Client: Which surface of the target does this nanobody cover? The target is a D-alanyl carrier protein from Lachnospiraceae, or possibly one domain of it.

Target sequence: MKEDILEILAELCEDEVVKEEEDVELFESGLLDSMAYLELLMEIETRLGITISPSEVSKDDINTPAKFVEFVMNKA

Starting nanobody: QVKLQESGGGLVQPGESLTLSCAVSVRLTDRMAFGWYRQAPGKQREMVASILTPDLTNYLDSVKGRFTVSRDNTKNTVKLQMNSLKPEDTAIYYCNALIISGGRLSSYWGQGTQVTVSS

Consultant: It covers the target's helix running from Ser34 past Glu45, the loop just before it, and the stretch around Pro54. Numbering is sequential along each chain, with no antibody scheme. All structures and binding effects here are computed, and none is measured.

Client: Taking that nanobody as the working design, what does Leu98Phe in CDR3 do?

Consultant: Predicted affinity falls, so Leu98 stays. Either side chain rests on the target's Met35, but with phenylalanine the binder's Asn96 loses hold of that methionine, while its Ser50 gains a hydrogen bond to target Ser34. The ring may add bulk without finding more to grip.

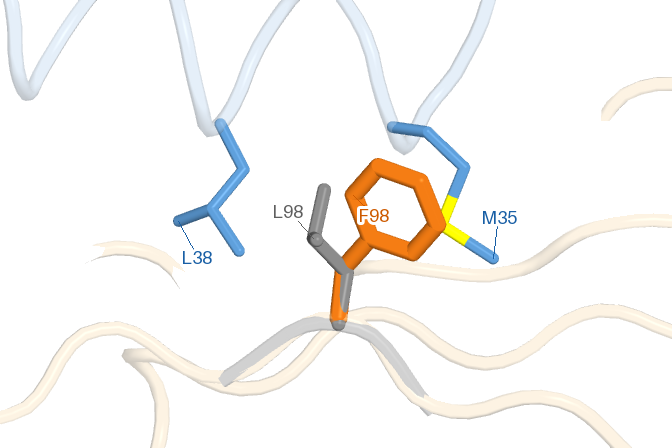
Leu98Phe beside target Met35 and Leu38, with the old side chain gray, the new one orange and target residues blue. Each close-up shows one of several predicted models, with close polar atoms joined by dashes; some don't hold up in repeat predictions, and the text doesn't count them.

Client: What about Leu52Tyr with Asn58Tyr, both in CDR2?

Consultant: That design is inferior by the score. Tyr52 keeps leucine's contacts with the target's Tyr37, Leu38 and Pro54 and adds Leu41. Tyr58 still lies against target Asp33, but lacks asparagine's hydrogen bonds to Ser34 and the Leu32 backbone. Losing those is a plausible cost, though the two mutations are not separated.

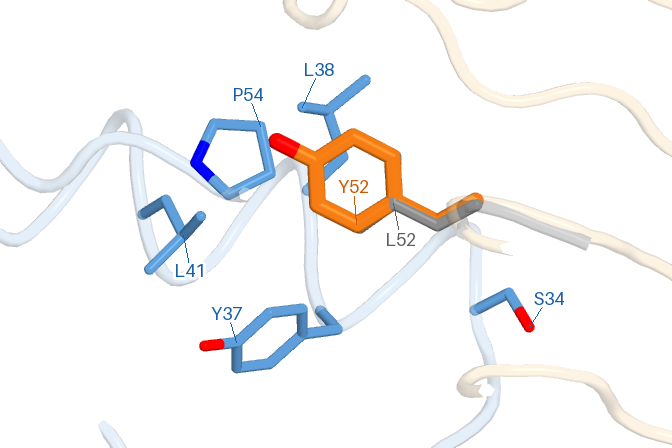
Leu52Tyr with target Ser34, Tyr37, Leu38, Leu41 and Pro54.

Client: And Asp30Gly in CDR1 with Arg104Gly in CDR3?

Consultant: Computed binding goes down. The binder's Asp30 hydrogen-bonds to target Ser53 and Ser55, whereas glycine only grazes Pro54. Arg104 hardly reaches target Met42, and its replacement makes no lasting contact. The missing hydrogen bonds are the likelier cause, although glycines could also loosen both loops.

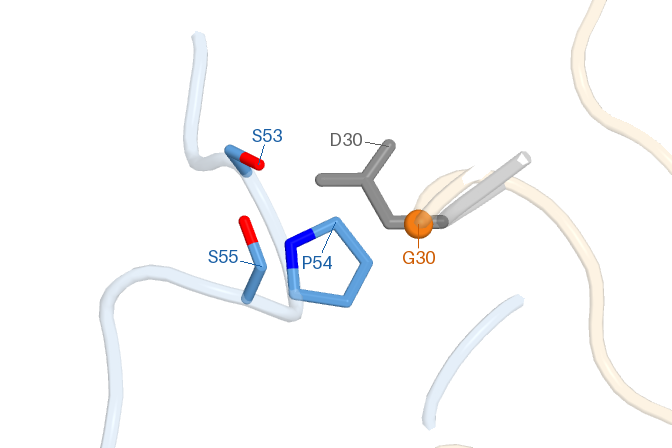
Asp30Gly with target Ser53, Pro54 and Ser55.

Client: How does Leu56Asp in CDR2 fare?

Consultant: It is expected to be a much weaker binder. Leu56 sits against the target's Phe27 and Tyr37, with its backbone hydrogen-bonded to Ser34. The variant has no reliably predicted position on the target, so its contacts are unknown. A carboxylate would presumably be costly to bury against those aromatic rings.

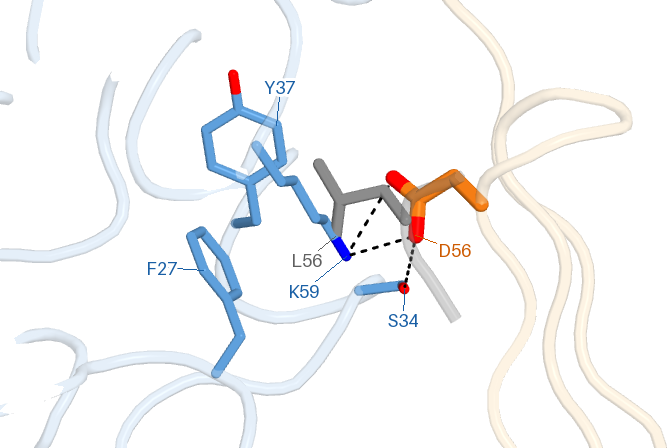
Leu56Asp with target Phe27, Ser34, Tyr37 and Lys59.

Client: What happens with Thr53Phe, in the same loop?

Consultant: Predicted affinity drops. Threonine and phenylalanine both lean on the target's Pro54, so the ring finds no new partner. Elsewhere the binder's Leu98 picks up target Glu39. These contacts do not explain the decline.

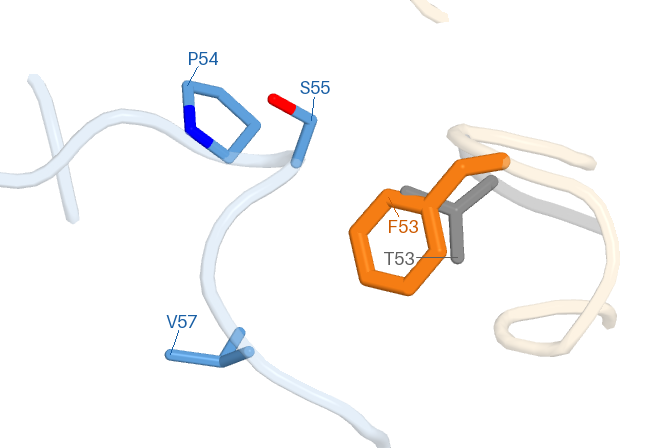
Thr53Phe with target Pro54, Ser55 and Val57.

Client: What does Arg31Trp do in CDR1?

Consultant: Predicted affinity rises, and this becomes the working design. Arginine forms a salt bridge with the target's Glu45. Tryptophan gives that up and settles against Leu38, Leu41, Ile52, Ser53 and Pro54. Covering this largely nonpolar patch seems to outweigh both the salt bridge and a lost hydrogen bond from binder Asp30 to target Ser53.

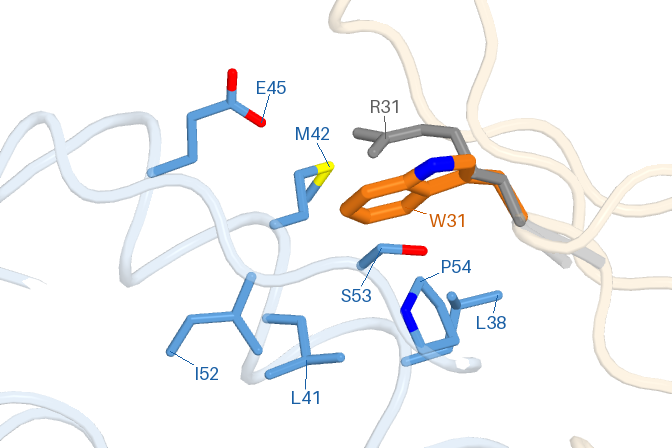
Arg31Trp with target Leu38, Leu41, Met42, Glu45, Ile52, Ser53 and Pro54.

Client: With Trp31 in place, what about Ile100Leu in CDR3?

Consultant: Computed binding is about level, and Ile100 stays. Both isomers cover the target's Leu38 and Met42. The binder's Trp31 and Ala33 lose contact with Leu38 while its Leu105 gains it, which suggests a reshuffle with little net effect.

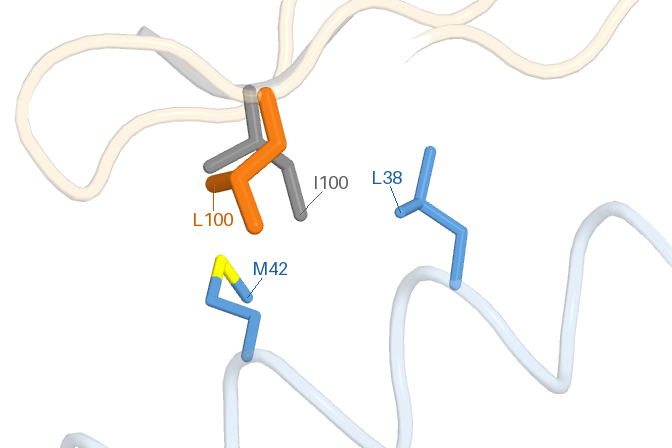
Ile100Leu with target Leu38 and Met42.

Client: And Asn58Arg on its own?

Consultant: That design is far inferior by the score. Asparagine lies against the target's Asp33 and hydrogen-bonds to the Leu32 and Ser34 backbone and to the Ser34 side chain. Arginine only brushes target Phe27, Gly30, Leu32 and Asp33, forming no salt bridge. A short amide probably matches this loop's spacing in a way the long side chain cannot.

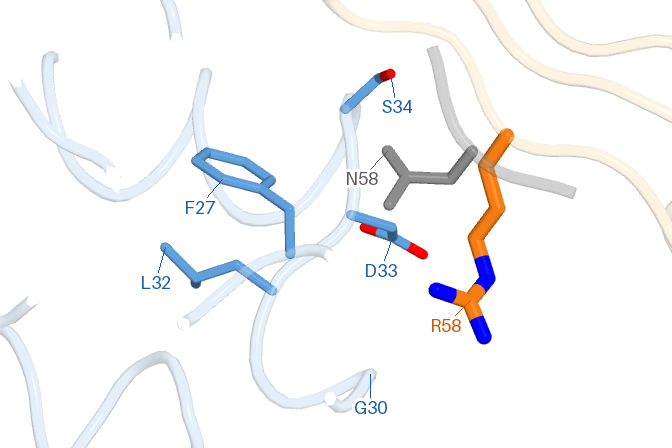
Asn58Arg with target Phe27, Gly30, Leu32, Asp33 and Ser34.

Client: What comes of Leu56Ser with Thr57Ile?

Consultant: Predicted affinity falls steeply. Ser56 keeps the backbone hydrogen bond to target Ser34 and adds another, but gives up leucine's packing against Phe27, Tyr37 and Lys59. Binder position 57 hardly meets the target with either residue. Together with the aspartate result, this suggests position 56 needs nonpolar bulk, though Ile57 may share the blame.

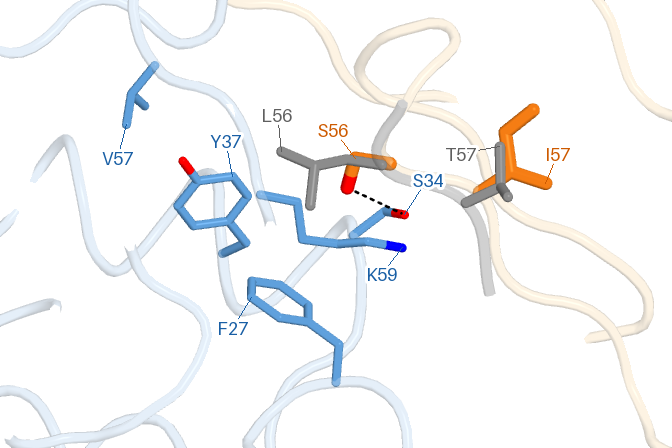
Leu56Ser and Thr57Ile with target Phe27, Ser34, Tyr37, Val57 and Lys59.

Client: How about Asp55Trp in CDR2 with Asn96Met in CDR3?

Consultant: The pair is superior by the score, and both join the working design. Asp55 offers a hydrogen bond to the backbone of target Lys59, whereas tryptophan spreads across Phe27, Tyr37, Ser58, Lys59 and Ile62. Met96 packs against target Met35, which Asn96 only skims in the preceding working design. Both bury more nonpolar surface, so either or both could supply the gain.

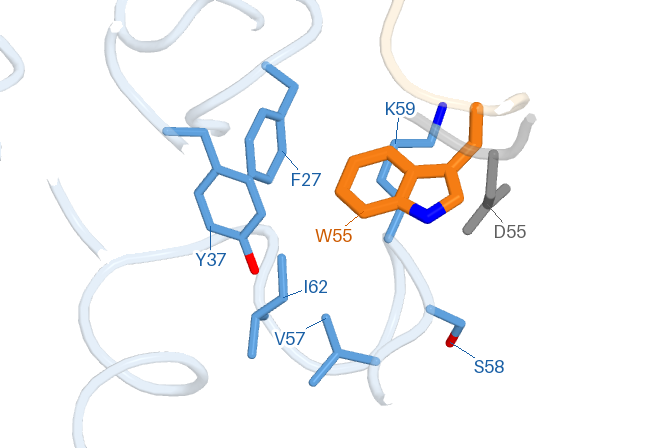
Asp55Trp with target Phe27, Tyr37, Val57, Ser58, Lys59 and Ile62.

Client: What do Trp31Leu and Ala33Gly do together in CDR1?

Consultant: Computed binding goes down sharply. No dependable arrangement of the complex emerges, so there are no new contacts to read. The mutations remove the broad ring between the target's Leu38 and Pro54, and the methyl group against its Met35. Shrinking both probably leaves too little to seat the loop.

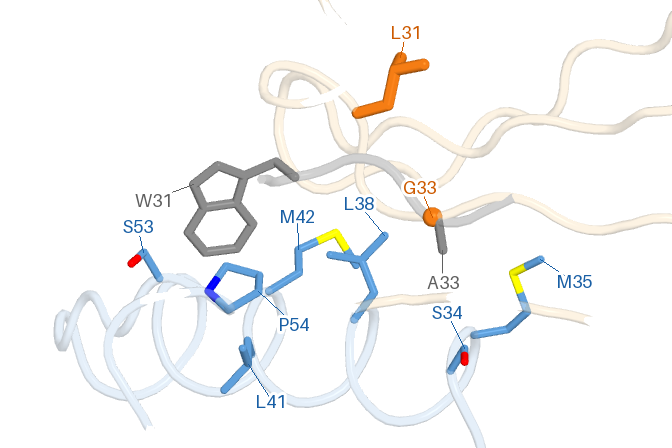
Trp31Leu and Ala33Gly laid onto the earlier design's pose, with target Ser34, Met35, Leu38, Leu41, Met42, Ser53 and Pro54.

Client: And Ser50His with Thr53Tyr in CDR2?

Consultant: This is expected to be a far weaker binder. Where serine makes only glancing contact, His50 hydrogen-bonds to target Asp33 and meets Met35. Tyr53 keeps threonine's contact with target Pro54, bonds to its backbone and reaches Tyr37. However, binder Trp31 loses target Leu38 and Leu41, and binder Leu52 loses Pro54. The larger residues may win their contacts by displacing more valuable ones.

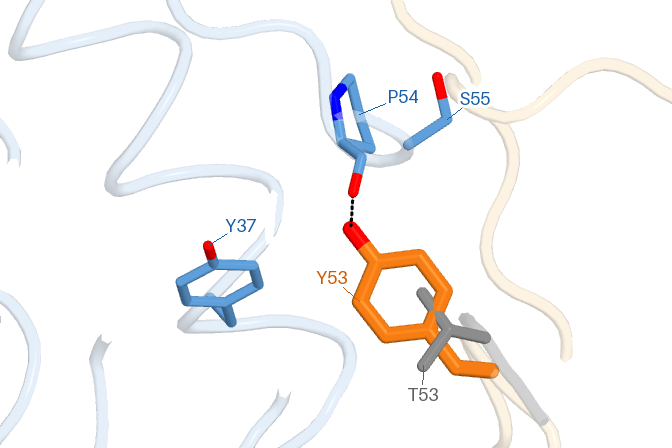
Thr53Tyr with target Tyr37, Pro54 and Ser55.

Client: What about Asn58His with Leu98Asn?

Consultant: Predicted affinity falls a long way. His58 stays against target Asp33 and bonds to the Leu32 and Ser34 backbone, but lacks asparagine's bond to the Ser34 side chain. Asn98 keeps target Met35 and lets go of Leu38. The earlier replacements of Asn58 lose that same hydrogen bond, which casts suspicion on histidine without isolating it.

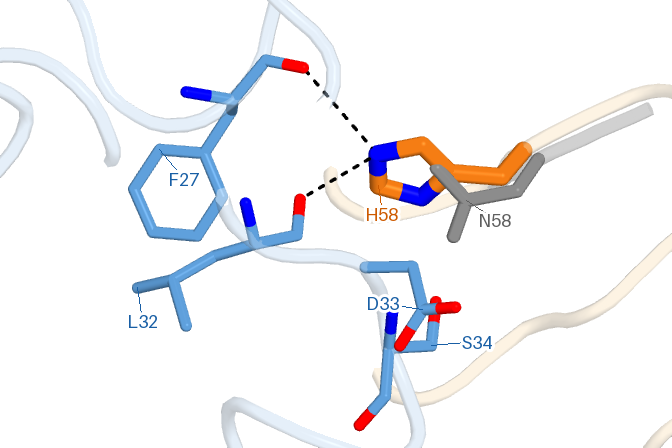
Asn58His with target Phe27, Leu32, Asp33 and Ser34.

Client: How do Ile51Tyr and Leu52Phe in CDR2 compare?

Consultant: Computed binding hardly moves, and neither is kept. Binder position 51 only grazes target Ser34 either way. Phe52 retains leucine's packing on target Ser34, Tyr37, Leu38 and Pro54 and adds Leu41, but its backbone bond to Ser34 goes, and binder Trp31 loses Leu38. Gains and losses may simply cancel.

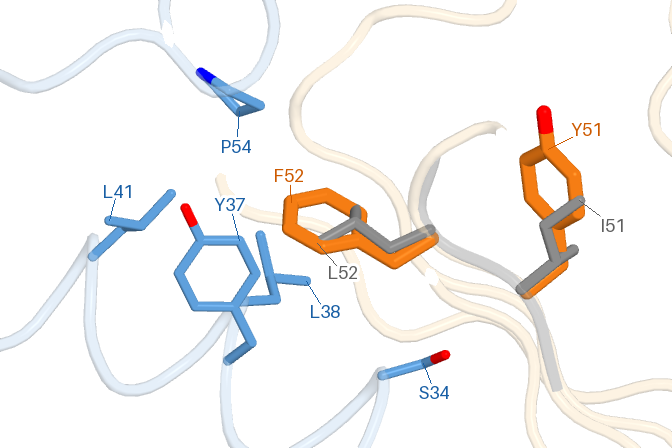
Leu52Phe and Ile51Tyr with target Ser34, Tyr37, Leu38, Leu41 and Pro54.

Client: What is the effect of Trp31Asn with Thr57Pro?

Consultant: The design is markedly inferior by the score. Asn31 just brushes the target's Leu38 and Pro54, leaving tryptophan's patch mostly bare, though binder Asp30 regains its bond to target Ser53. Pro57, like threonine, scarcely meets target Ser34. Lost packing is the likely cause, but proline could also strain CDR2.

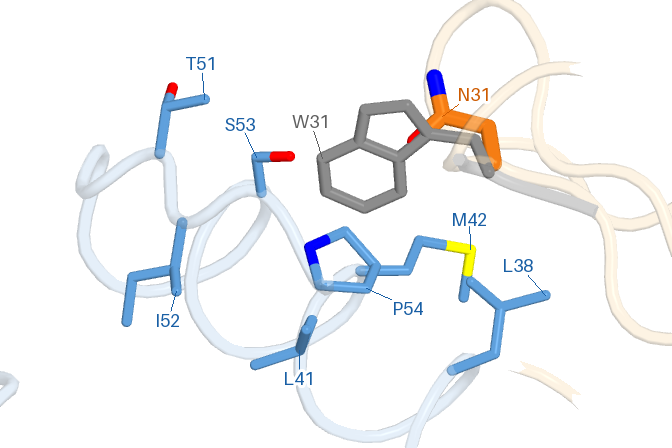
Trp31Asn with target Leu38, Leu41, Met42, Thr51, Ile52, Ser53 and Pro54.

Client: And Leu52Val with Ile100Val?

Consultant: Computed binding goes up, and the working design takes both. Val52 keeps packing on target Ser34 and Tyr37 but gives up Leu38, Pro54 and the backbone bond to Ser34. Val100 covers target Leu38 and Met42 as isoleucine does. Meanwhile binder Trp31 extends to Met42, and binder Asp30 bonds to target Ser53 again. Smaller neighbours may let CDR1 settle better, though neither valine can be credited alone.

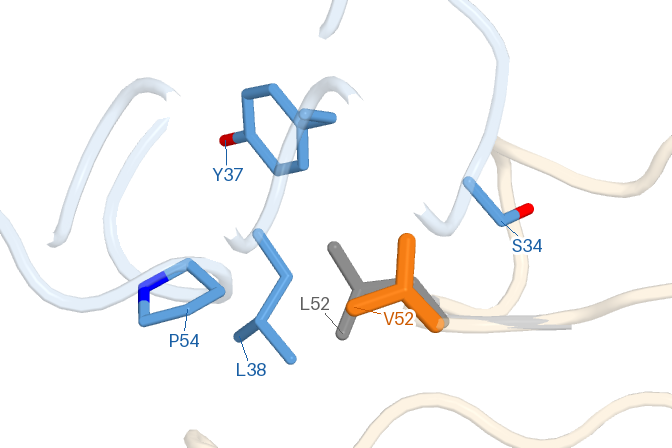
Leu52Val with target Ser34, Tyr37, Leu38 and Pro54.

Client: What does Ser50Asp do with Arg104Ser?

Consultant: A weaker binder is expected. Asp50 turns serine's faint contact with target Ser34 into packing and a hydrogen bond, but puts a negative charge close to the target's Asp33. Binder Leu56 also loses its contact with that aspartate. Position 104 remains at the fringe of target Met42, so charge repulsion is the more plausible explanation.

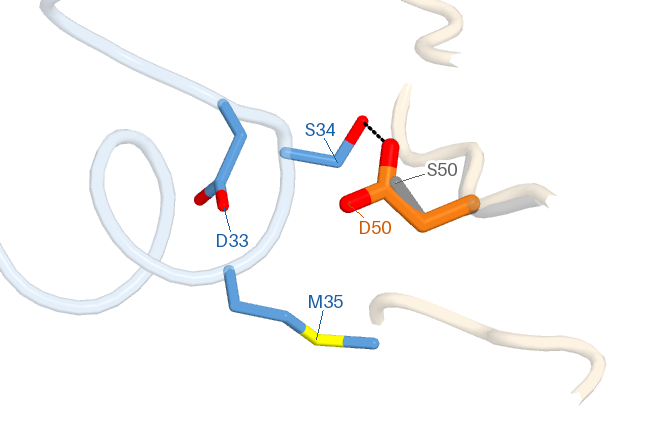
Ser50Asp with target Asp33, Ser34 and Met35.

Client: What about Leu98Asn with Leu105Met in CDR3?

Consultant: Predicted affinity is essentially unchanged, so both leucines stay. Met105 lies on the target's Glu39 and Met42 just as leucine does. Asn98 again keeps target Met35 and drops Leu38, here with no evident penalty. That points further toward His58 as the trouble in the earlier pairing, although the surrounding design differs.

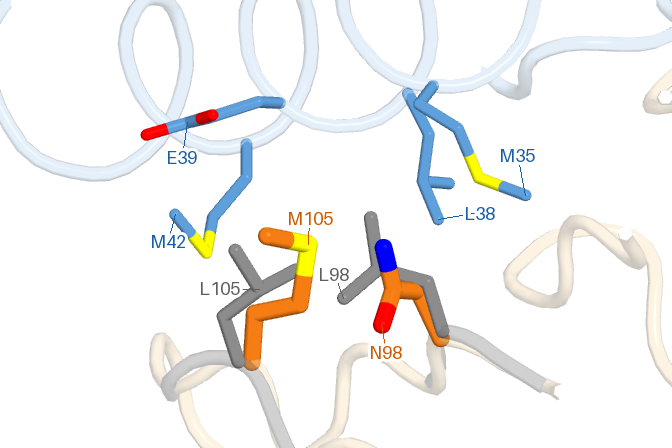
Leu105Met and Leu98Asn with target Met35, Leu38, Glu39 and Met42.

Client: And Trp31Tyr with Trp55Asp?

Consultant: Computed binding goes down heavily. Tyr31 holds the target's Ser53 and Pro54 but loses Leu38, Leu41, Met42 and Ile52. Asp55 only grazes target Lys59, giving up tryptophan's broad packing and its bond to the Val57 backbone. Both nonpolar patches are largely uncovered at once, so the cost cannot be divided between them.

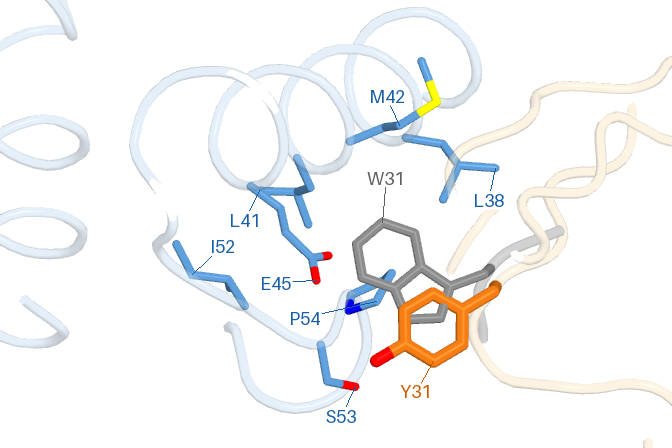
Trp31Tyr with target Leu38, Leu41, Met42, Glu45, Ile52, Ser53 and Pro54.

Client: Which design is best overall?

Consultant: The one carrying Arg31Trp, Leu52Val, Asp55Trp, Asn96Met and Ile100Val. It is far superior to the starting nanobody by the score, and its interface is predicted with confidence.

Its sequence is: QVKLQESGGGLVQPGESLTLSCAVSVRLTDWMAFGWYRQAPGKQREMVASIVTPWLTNYLDSVKGRFTVSRDNTKNTVKLQMNSLKPEDTAIYYCMALIVSGGRLSSYWGQGTQVTVSS

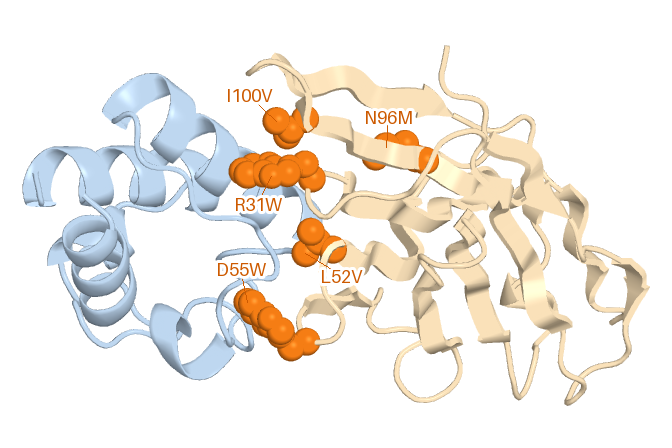
The final complex, with the target pale blue, the binder pale orange and side chains that differ from the start as orange spheres.

Client: So what does this target want from a binder?

Consultant: The predictions favor broad nonpolar side chains on two patches. Tryptophan at binder position 31 covers the target's Leu38, Leu41, Met42 and Pro54. Tryptophan at binder position 55, with leucine at 56, covers the patch around target Phe27 and Tyr37. Modest aliphatic residues at binder positions 33, 52, 96, 98, 100 and 105 line the target helix, and the last three tolerate some substitution.

Among polar contacts, they favor the binder's Asn58 bonded to target Ser34, and probably its Asp30 against target Ser53 and Ser55. They weigh against small polar residues at binder position 56, replacing Asn58 and, with less certainty because those mutations come in pairs, shrinking Trp31 or placing an acid near target Asp33. Aromatic rings at binder positions 52, 53 and 98 bring no predicted benefit, so extra bulk appears useful where it covers open nonpolar surface without displacing its neighbours.